The target was the inhibitor of the KinA sporulation pathway (a predicted exonuclease) from Anoxybacillus, possibly just one domain of it.

Target sequence: MVQLTNAQFEMVQQYAALLDTIEEGFEYIEESFMNYERTQGDEILADIFEAFSRINQTNVQLSHLFAEEQEIVKHLQLFAGVLEEAFKLDGKLDDANFKQQVIQQQLSPAFQAWKLSIQQALKKYMEQ

Starting nanobody, numbered sequentially along the chain: QVQLQESGGGLVQAGGSLRLSCAASGNIFIRNAFGWYRQAPGKEREFVAAIYLFGSTKYADSVKGRFTISRDNAKNTVYLQMNSLKPEDTAVYYCASILTDYWGQGTQVTVSS

This is the structural model for those sequences.
């Protein structure tokens, strides 16, 4: 079991909080398809894509930190599947029906599944 | 560019209370979760509390039952109500937006015995 410094523990906590926030962001976006009062969906999607870049960078750091924890490293690498779904939207964000379909049917479910798997794999490092 | 501004810090005796505020500028408030973090001299920054987009909250074990995080969407402001303060709560307190990673400049809280 890896021993975390206080800084490393805080990095894991912030990583987990970011994943929870992205999940809420997808909930907002999906509601925005049907609710005109939720006007920030496109801005939140852009923020999520920026956050995916930060997740990718953090996953590299976590893979080094947890190099002896093969289950954790495996689930960190599986984030690539989430990115594959996101890349379907590259160059197609102005196609509202396609964007809605990809987000609701592919991207949001893929993120949720990955988030649950990596949070379960990191569970013993997120408890105090 | 997004601005986060903390206020409400100060000097208080042990057992006292303070309320910190974090005012968010721009359009980030309605679409973000927020956290409070603190850093004592010579120590690493640590998590204190978070409030998520739809109002759920999370707390560090060291502050549960004493601190309450809340948000007022009409004022674009996040609060940290700190009760039963202890000398070990002395730190600079920072507000941060979790999704977009913006940070305030911090506000000093000093708890004297």
């Amino acid at each position: 079991m890896v021993q975390l410094t206080n800084a490393q523990f805080e990095m894991v906590q912030q990583y987990a909080a970011l994943l929870d926030t992205i999940e809420e962001g997808f909930e907002y976006i999906e509601e925005s398809f049907m609710n005109y009062e939720r006007t920030q969906g496109d801005e939140i999607l852009a923020d999520i894509f920026e956050a995916f870049s930060r997740i990718n960078q953090t996953n590299v750091q976590l893979s080094h930190l947890f190099a002896e924890e093969q289950e954790i490293v495996k689930h960190l690498q599986l984030f690539a599947g989430v990115l594959e779904e996101a890349f379907k939207l590259d160059g197609k964000l102005d196609d509202a029906n396609f964007k809605q379909q990809v987000i609701q049917q592919q991207l949001s479910p893929a993120f949720q599944a990955w988030k649950l798997s990596i949070q379960q794999a990191l569970k013993k490092y997120m408890e105090q | 560019q997004v601005q986060l501004q903390e206020s409400g810090g100060g000097l208080v005796q042990a057992g006292g209370s303070l309320r910190l505020s974090c005012a968010a500028s721009g359009n980030i408030f309605i679409r973000n979760a927020f956290g409070w973090y603190r850093q004592a001299p010579g120590k690493e920054r640590e998590f204190v509390a978070a409030i998520y987009l739809f109002g759920s909250t999370k707390y560090a074990d060291s502050v549960k039952g004493r601190f309450t995080i809340s948000r007022d969407n009409a004022k674009n402001t996040v609060y940290l109500q700190m009760n039963s303060l202890k000398p070990e709560d002395t730190a600079v307190y920072y507000c941060a937006s979790i999704l977009t990673d913006y940070w305030g400049q911090g506000t000093q809280v000093t708890v004297s015995s």

Every structure and every effect on binding described here came from computation, not experiment.

The first step mutated Ile98 to Trp and Asp101 to Phe in the nanobody's CDR3. Ile98 had rested against the target's Ala17, and Asp101 had grazed its Arg54. For this pair, predicted binding was far lower, and the starting design remained the template. The variant could not be placed reliably, perhaps because the loop had no room for one or both rings.

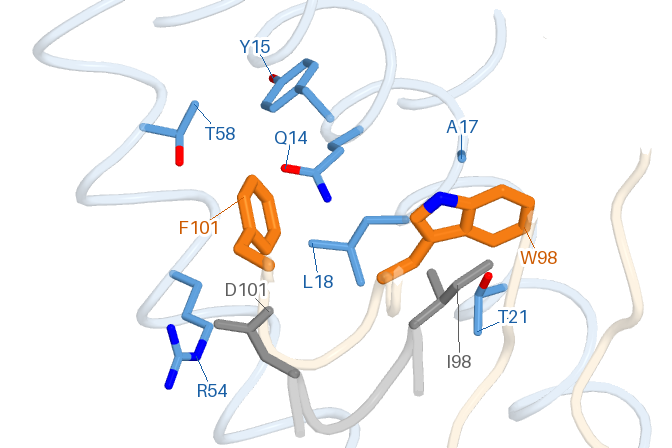
Ile98 to Trp and Asp101 to Phe near target Ala17 and Arg54, with old side chains gray, new ones orange and target residues blue. Each close-up shows one of several predicted models, with close polar atoms joined by dashes; the text follows the consensus of the predictions, so the two can differ.

Next came Leu99 to Glu, also in CDR3. The leucine had lain against the target's Thr21 and Asp47, its backbone hydrogen-bonded to the target's Arg54. Owing to this mutation, the modelled complex weakened sharply, and no dependable binding mode emerged. A carboxylate here would probably sacrifice hydrophobic contact and be repelled by Asp47.

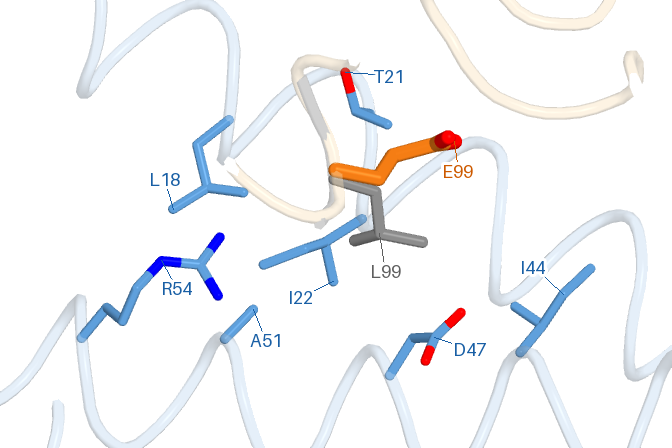
Leu99 to Glu, laid onto the earlier pose, with target Thr21, Asp47 and Arg54.

The third step combined Ile30 to Ser in CDR1 with Leu53 to Met in CDR2. Ile30 had touched the target's loop residue Gln40, while Leu53 had met its Glu24 and Tyr28. The prediction was an improvement, and both mutations entered the template. Ser30 hydrogen-bonded to Gln40, a natural partner for a hydroxyl. The more flexible Met53 kept leucine's backbone hydrogen bond to Glu24 and traded Tyr28 for Gly25, where the target helix has no side chain in the way. Either mutation could have supplied the gain.

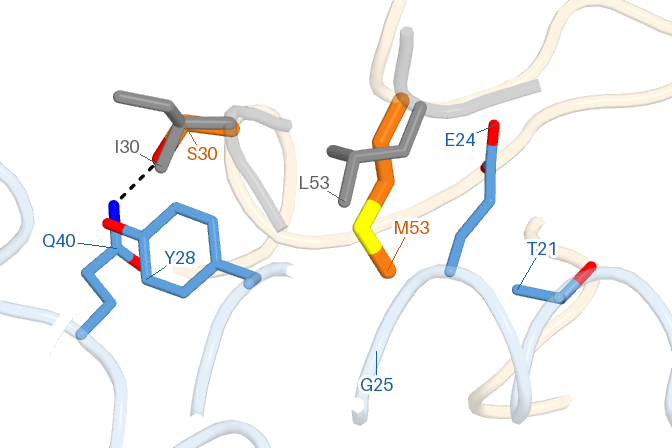
Leu53 to Met and Ile30 to Ser, with target Glu24, Gly25, Tyr28 and Gln40.

Tyr52 to Val in CDR2 was then paired with Thr100 to Trp in CDR3. The tyrosine had covered the target's Asp20 and Glu24, and the threonine had touched its Asp47. This mutant was classed as strongly affinity-reducing in the prediction, with no trustworthy placement. Losing one ring or crowding in another could each have been responsible.

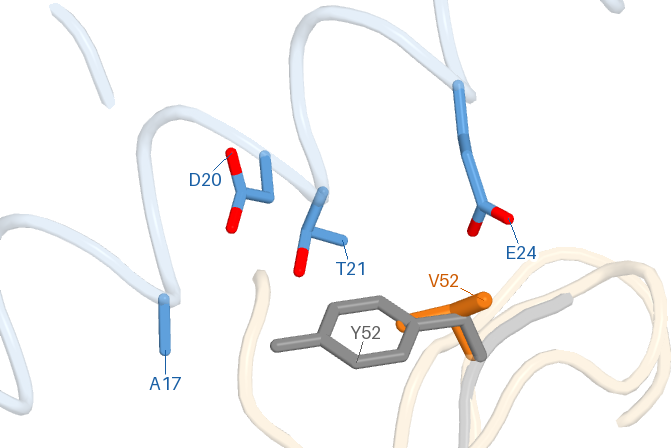
Tyr52 to Val, laid onto the earlier pose, with target Asp20 and Glu24.

The fifth step made Ser30 to Arg and Tyr52 to Gln, replacing the residues that bonded to the target's Gln40 and covered its Asp20 and Glu24. In this variant, computed recognition of the target was much poorer. Arg30 only brushed Gln40, and Gln52 retained just Glu24, so both the lost hydrogen bond and the smaller contact surface may have mattered.

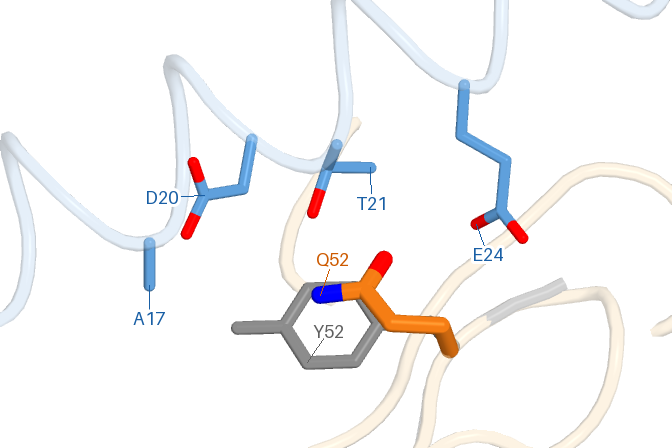
Tyr52 to Gln, with target Asp20 and Glu24.

Tyr52 to Lys and Leu99 to Ala followed, at the contacts with the target's Asp20 and Glu24 and with its Thr21 and Asp47, respectively. For this combination, expected binding was far lower, and the nanobody's position became uncertain. Lysine might seem suited to acidic neighbours, but any attraction apparently could not offset losing the ring and most of the leucine.

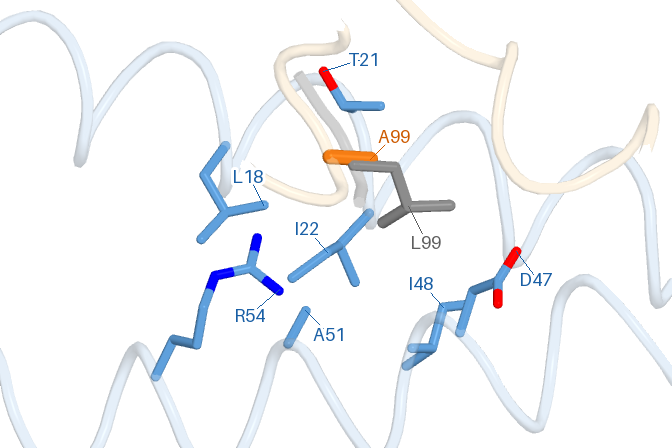
Leu99 to Ala, laid onto the earlier pose, with target Thr21, Ile22, Asp47 and Ile48.

The seventh step altered the same two contacts with Tyr52 to Pro and Leu99 to Arg. With these mutations the predicted complex weakened greatly, again without a credible arrangement. Proline may have distorted CDR2, and arginine would have brought a long, charged side chain to a partly hydrophobic site.

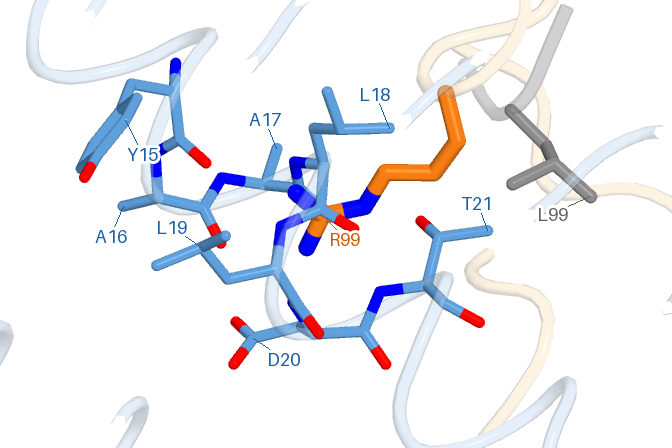
Leu99 to Arg, laid onto the earlier pose, with target Ala17, Leu18, Asp20 and Thr21.

Phe54 to Tyr was tried alone in CDR2, where the phenylalanine had leaned on the target's Glu24, Tyr28 and Arg38. The computed result was an improvement, and this became the template. Tyr54 gave up Tyr28 but hydrogen-bonded to Arg38 and, through its backbone, to Glu24. Elsewhere, the nanobody's Arg31 bonded to the target's Gln40, and its Tyr52 and Ile98 closed on the target's Thr21 as Ala33 eased away. The added hydroxyl probably suited this charged surface better than a bare ring.

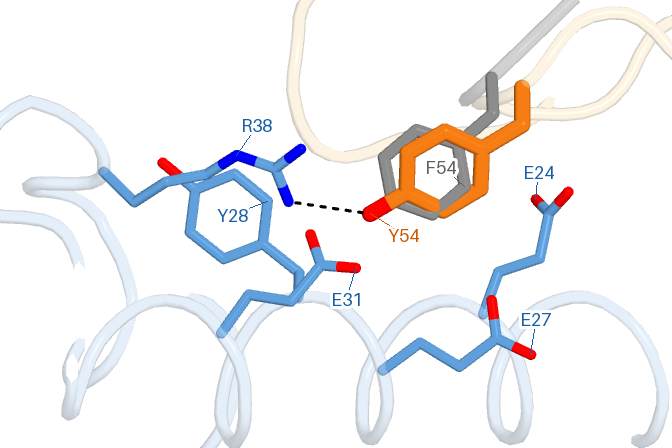
Phe54 to Tyr, with target Glu24, Tyr28 and Arg38.

The ninth step was Arg31 to Asn in CDR1. Besides bonding to the target's Gln40, the arginine had run along its Glu43 and Ile44 and formed a salt bridge with its Asp47. The mutant was predicted to be affinity-reducing, so arginine stayed. Asn31 lay against the target's Leu18 and Thr21 instead, and the nanobody lost its Ser30 bond to Gln40, its Tyr54 backbone bond to Glu24 and its Tyr52 contact with Thr21. Arginine's reach and charge seem to have held the whole binder in register.

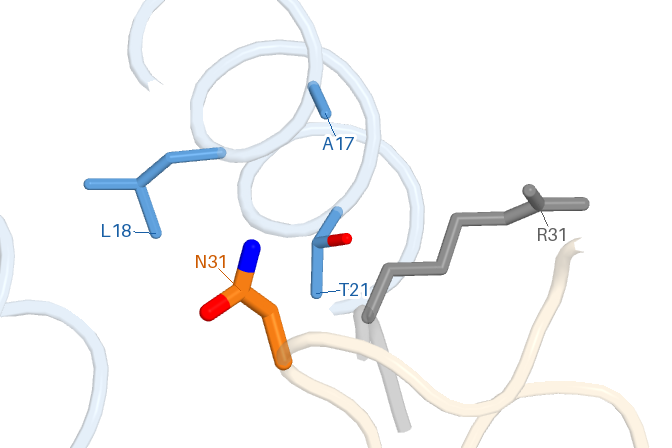
Arg31 to Asn, with the old binder laid onto the new pose near target Leu18 and Thr21.

Ile98 to Tyr and Leu99 to Tyr came next. Between them, these aliphatic residues had covered the target's Ala17, Thr21 and Asp47. In the double tyrosine variant, modelled recognition was far poorer, and no reliable complex was found. As in the first step, CDR3 may have been too closely fitted to accept rings.

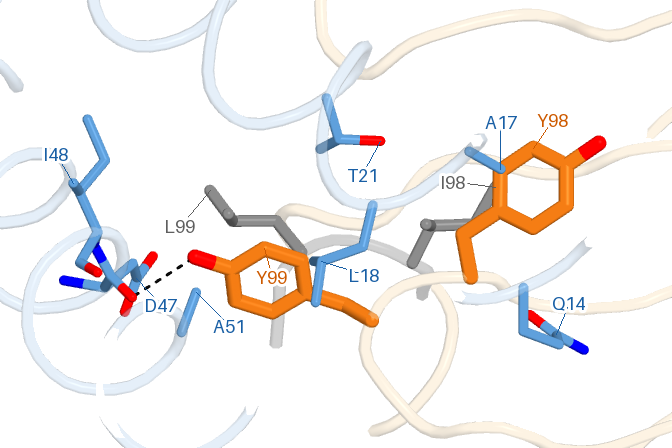
Leu99 to Tyr and Ile98 to Tyr, with target Ala17, Leu18, Thr21 and Asp47.

The eleventh step joined Ala33 to Ser in CDR1 with Tyr54 to Lys. Ala33 had only skimmed the target's Thr21, while Tyr54 had engaged its Glu24 and Arg38. For this pair, predicted binding was higher, and both mutations were carried forward. Ser33 hydrogen-bonded to Thr21, and Lys54 kept the backbone bond to Glu24 while exchanging Arg38 for a salt bridge with the target's Glu27. The nanobody's Ile98 also reached the target's Leu18, although Arg31 lost its bond to Gln40 and Tyr52 slipped off Thr21 and Glu24. Either new polar interaction could have outweighed those losses.

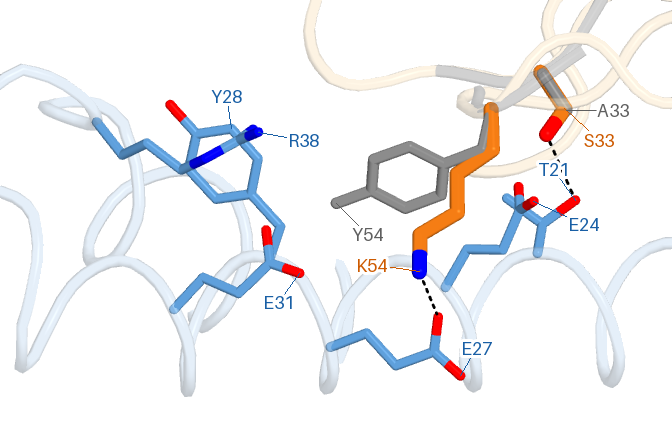
Tyr54 to Lys and Ala33 to Ser, with target Thr21, Glu24, Glu27 and Arg38.

Lys54 to Arg was then combined with Asp101 to Asn. The lysine had bonded to the target's Glu24 and Glu27, and the aspartate had sat at the fringe of the target's Arg54. Owing to these mutations, the computed complex weakened. Yet the nanobody's new arginine formed salt bridges with both Glu27 and Glu31, and Asn101 remained marginal, so the contacts did not explain the decline. Removing a negative charge near the target's arginine was one possible cost.

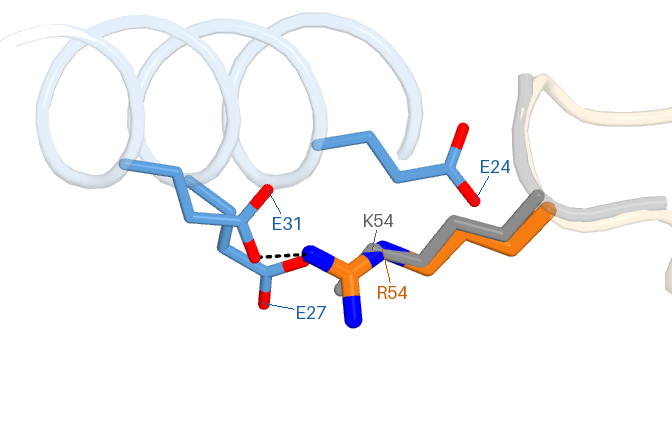
Lys54 to Arg, with target Glu24, Glu27 and Glu31.

The thirteenth step made Tyr52 to Arg and Lys54 to His. Tyr52 had by then been resting on the target's Asp20, and Lys54 still held its Glu24 and Glu27. The prediction amounted to a large setback. Arg52 formed a salt bridge with Asp20 and the nanobody's Ser33 bonded to Glu24, but His54 hardly reached the target and Met53 left the target's Gly25. The new bridge presumably could not compensate for loosening the rest of CDR2.

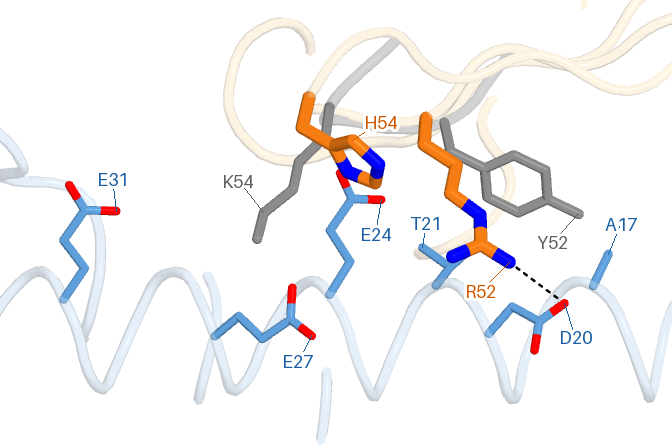
Tyr52 to Arg and Lys54 to His, with target Asp20, Glu24 and Glu27.

Phe29 to Val and Ser33 to Ala followed in CDR1. Phe29 had made no persistent contact with the target, whereas Ser33 had hydrogen-bonded to its Thr21. This mutant was classed as affinity-enhancing by the prediction and became the template. Val29 also stayed off the target, Ala33 sat against Thr21, and the nanobody's Arg31 regained its bond to Gln40. The serine's hydrogen bond was evidently dispensable here. Valine may have helped the loop settle, though its effect was not isolated.

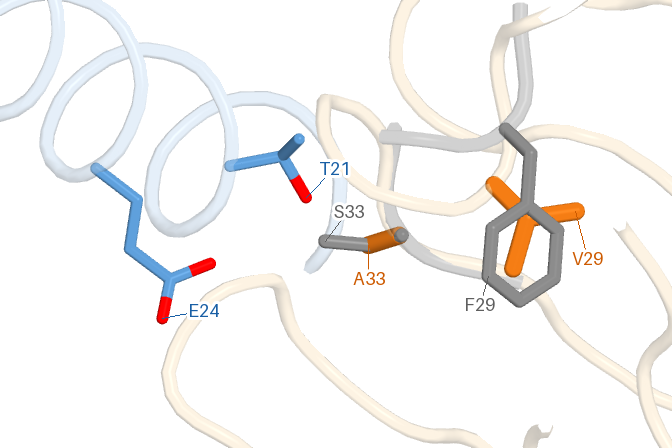
Ser33 to Ala and Phe29 to Val, with target Thr21 and Glu24.

The fifteenth step was Tyr52 to Trp with Thr100 to Tyr. In this template Tyr52 had touched the target's Ala17 and Glu24, and Thr100 its Asp47. In the resulting variant, predicted recognition was much poorer. Trp52 added contact with the target's Asp20 and a hydrogen bond to its Thr21, and Tyr100 bonded to Asp47, while Met53 lost the target's Gly25. The contacts hardly accounted for so large a drop, though the bulkier side chains may have strained the fit.

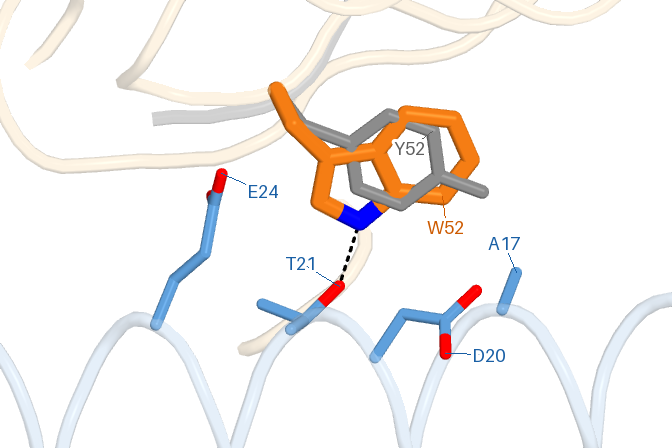
Tyr52 to Trp, with target Ala17, Asp20, Thr21 and Glu24.

Ala33 to Gly was then paired with Met53 to Ile. The alanine had touched the target's Thr21, and the methionine its Glu24 and Gly25. For these mutations, expected binding was lower, and the template stood. Gly33 almost lost Thr21, and Ile53 kept Glu24 but shifted from Gly25 to Thr21. New contacts from the nanobody's Lys54 to Glu24 and Leu99 to the target's Ile48 apparently did not repay the missing methyl group or the change to a branched side chain.

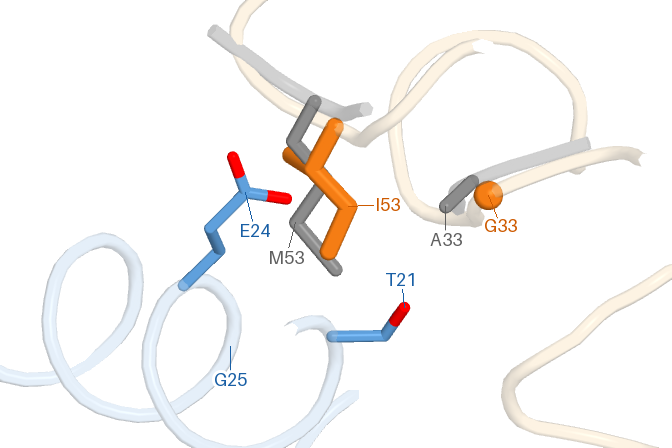
Met53 to Ile and Ala33 to Gly, with target Thr21, Glu24 and Gly25.

The best design came from the fourteenth step and carried Phe29 to Val, Ile30 to Ser, Leu53 to Met and Phe54 to Lys. It was predicted to bind far better than the start, with a confidently modelled interface.

Its sequence: QVQLQESGGGLVQAGGSLRLSCAASGNIVSRNAFGWYRQAPGKEREFVAAIYMKGSTKYADSVKGRFTISRDNAKNTVYLQMNSLKPEDTAVYYCASILTDYWGQGTQVTVSS

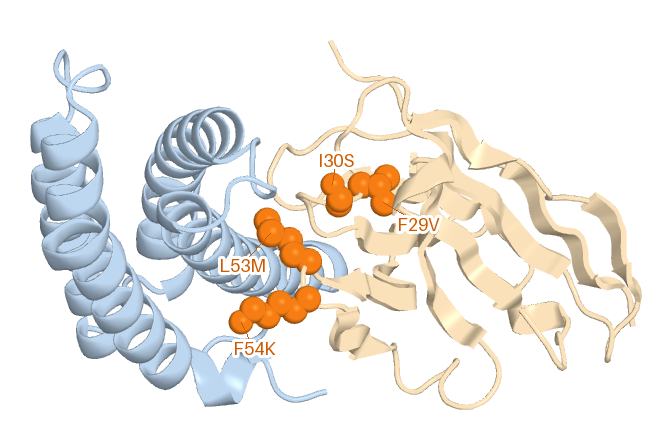
The final complex, with the target pale blue, the nanobody pale orange and side chains that differ from the start as orange spheres.

Against this largely helical, acidic surface, the predictions favored a snug aliphatic centre bordered by well-placed positive charges. The centre was the nanobody's Ala33, Ile98 and Leu99, covering the target's Ala17, Leu18 and Thr21, with Leu99 and the small Thr100 meeting its Asp47. Around it, the nanobody's Arg31, Lys54 and Lys58 paired with the target's Asp47, Glu27 and Asp20, respectively. Serine at binder position 30 suited the target's Gln40, while tyrosine at 52 and methionine at 53 fitted around its Glu24. The framework's Tyr37 and Phe47, never varied, held the target's Gln14 and Glu10.

The predictions argued against shortening the nanobody's Arg31 to asparagine or putting an acid at its position 99. Every variant that replaced Tyr52 or Leu99, or added a ring to CDR3, also fared far worse, although nearly all carried a second mutation that could share the blame. Extra hydrogen bonds and salt bridges did not reliably improve predicted binding, and seemed most useful when the existing fit was preserved.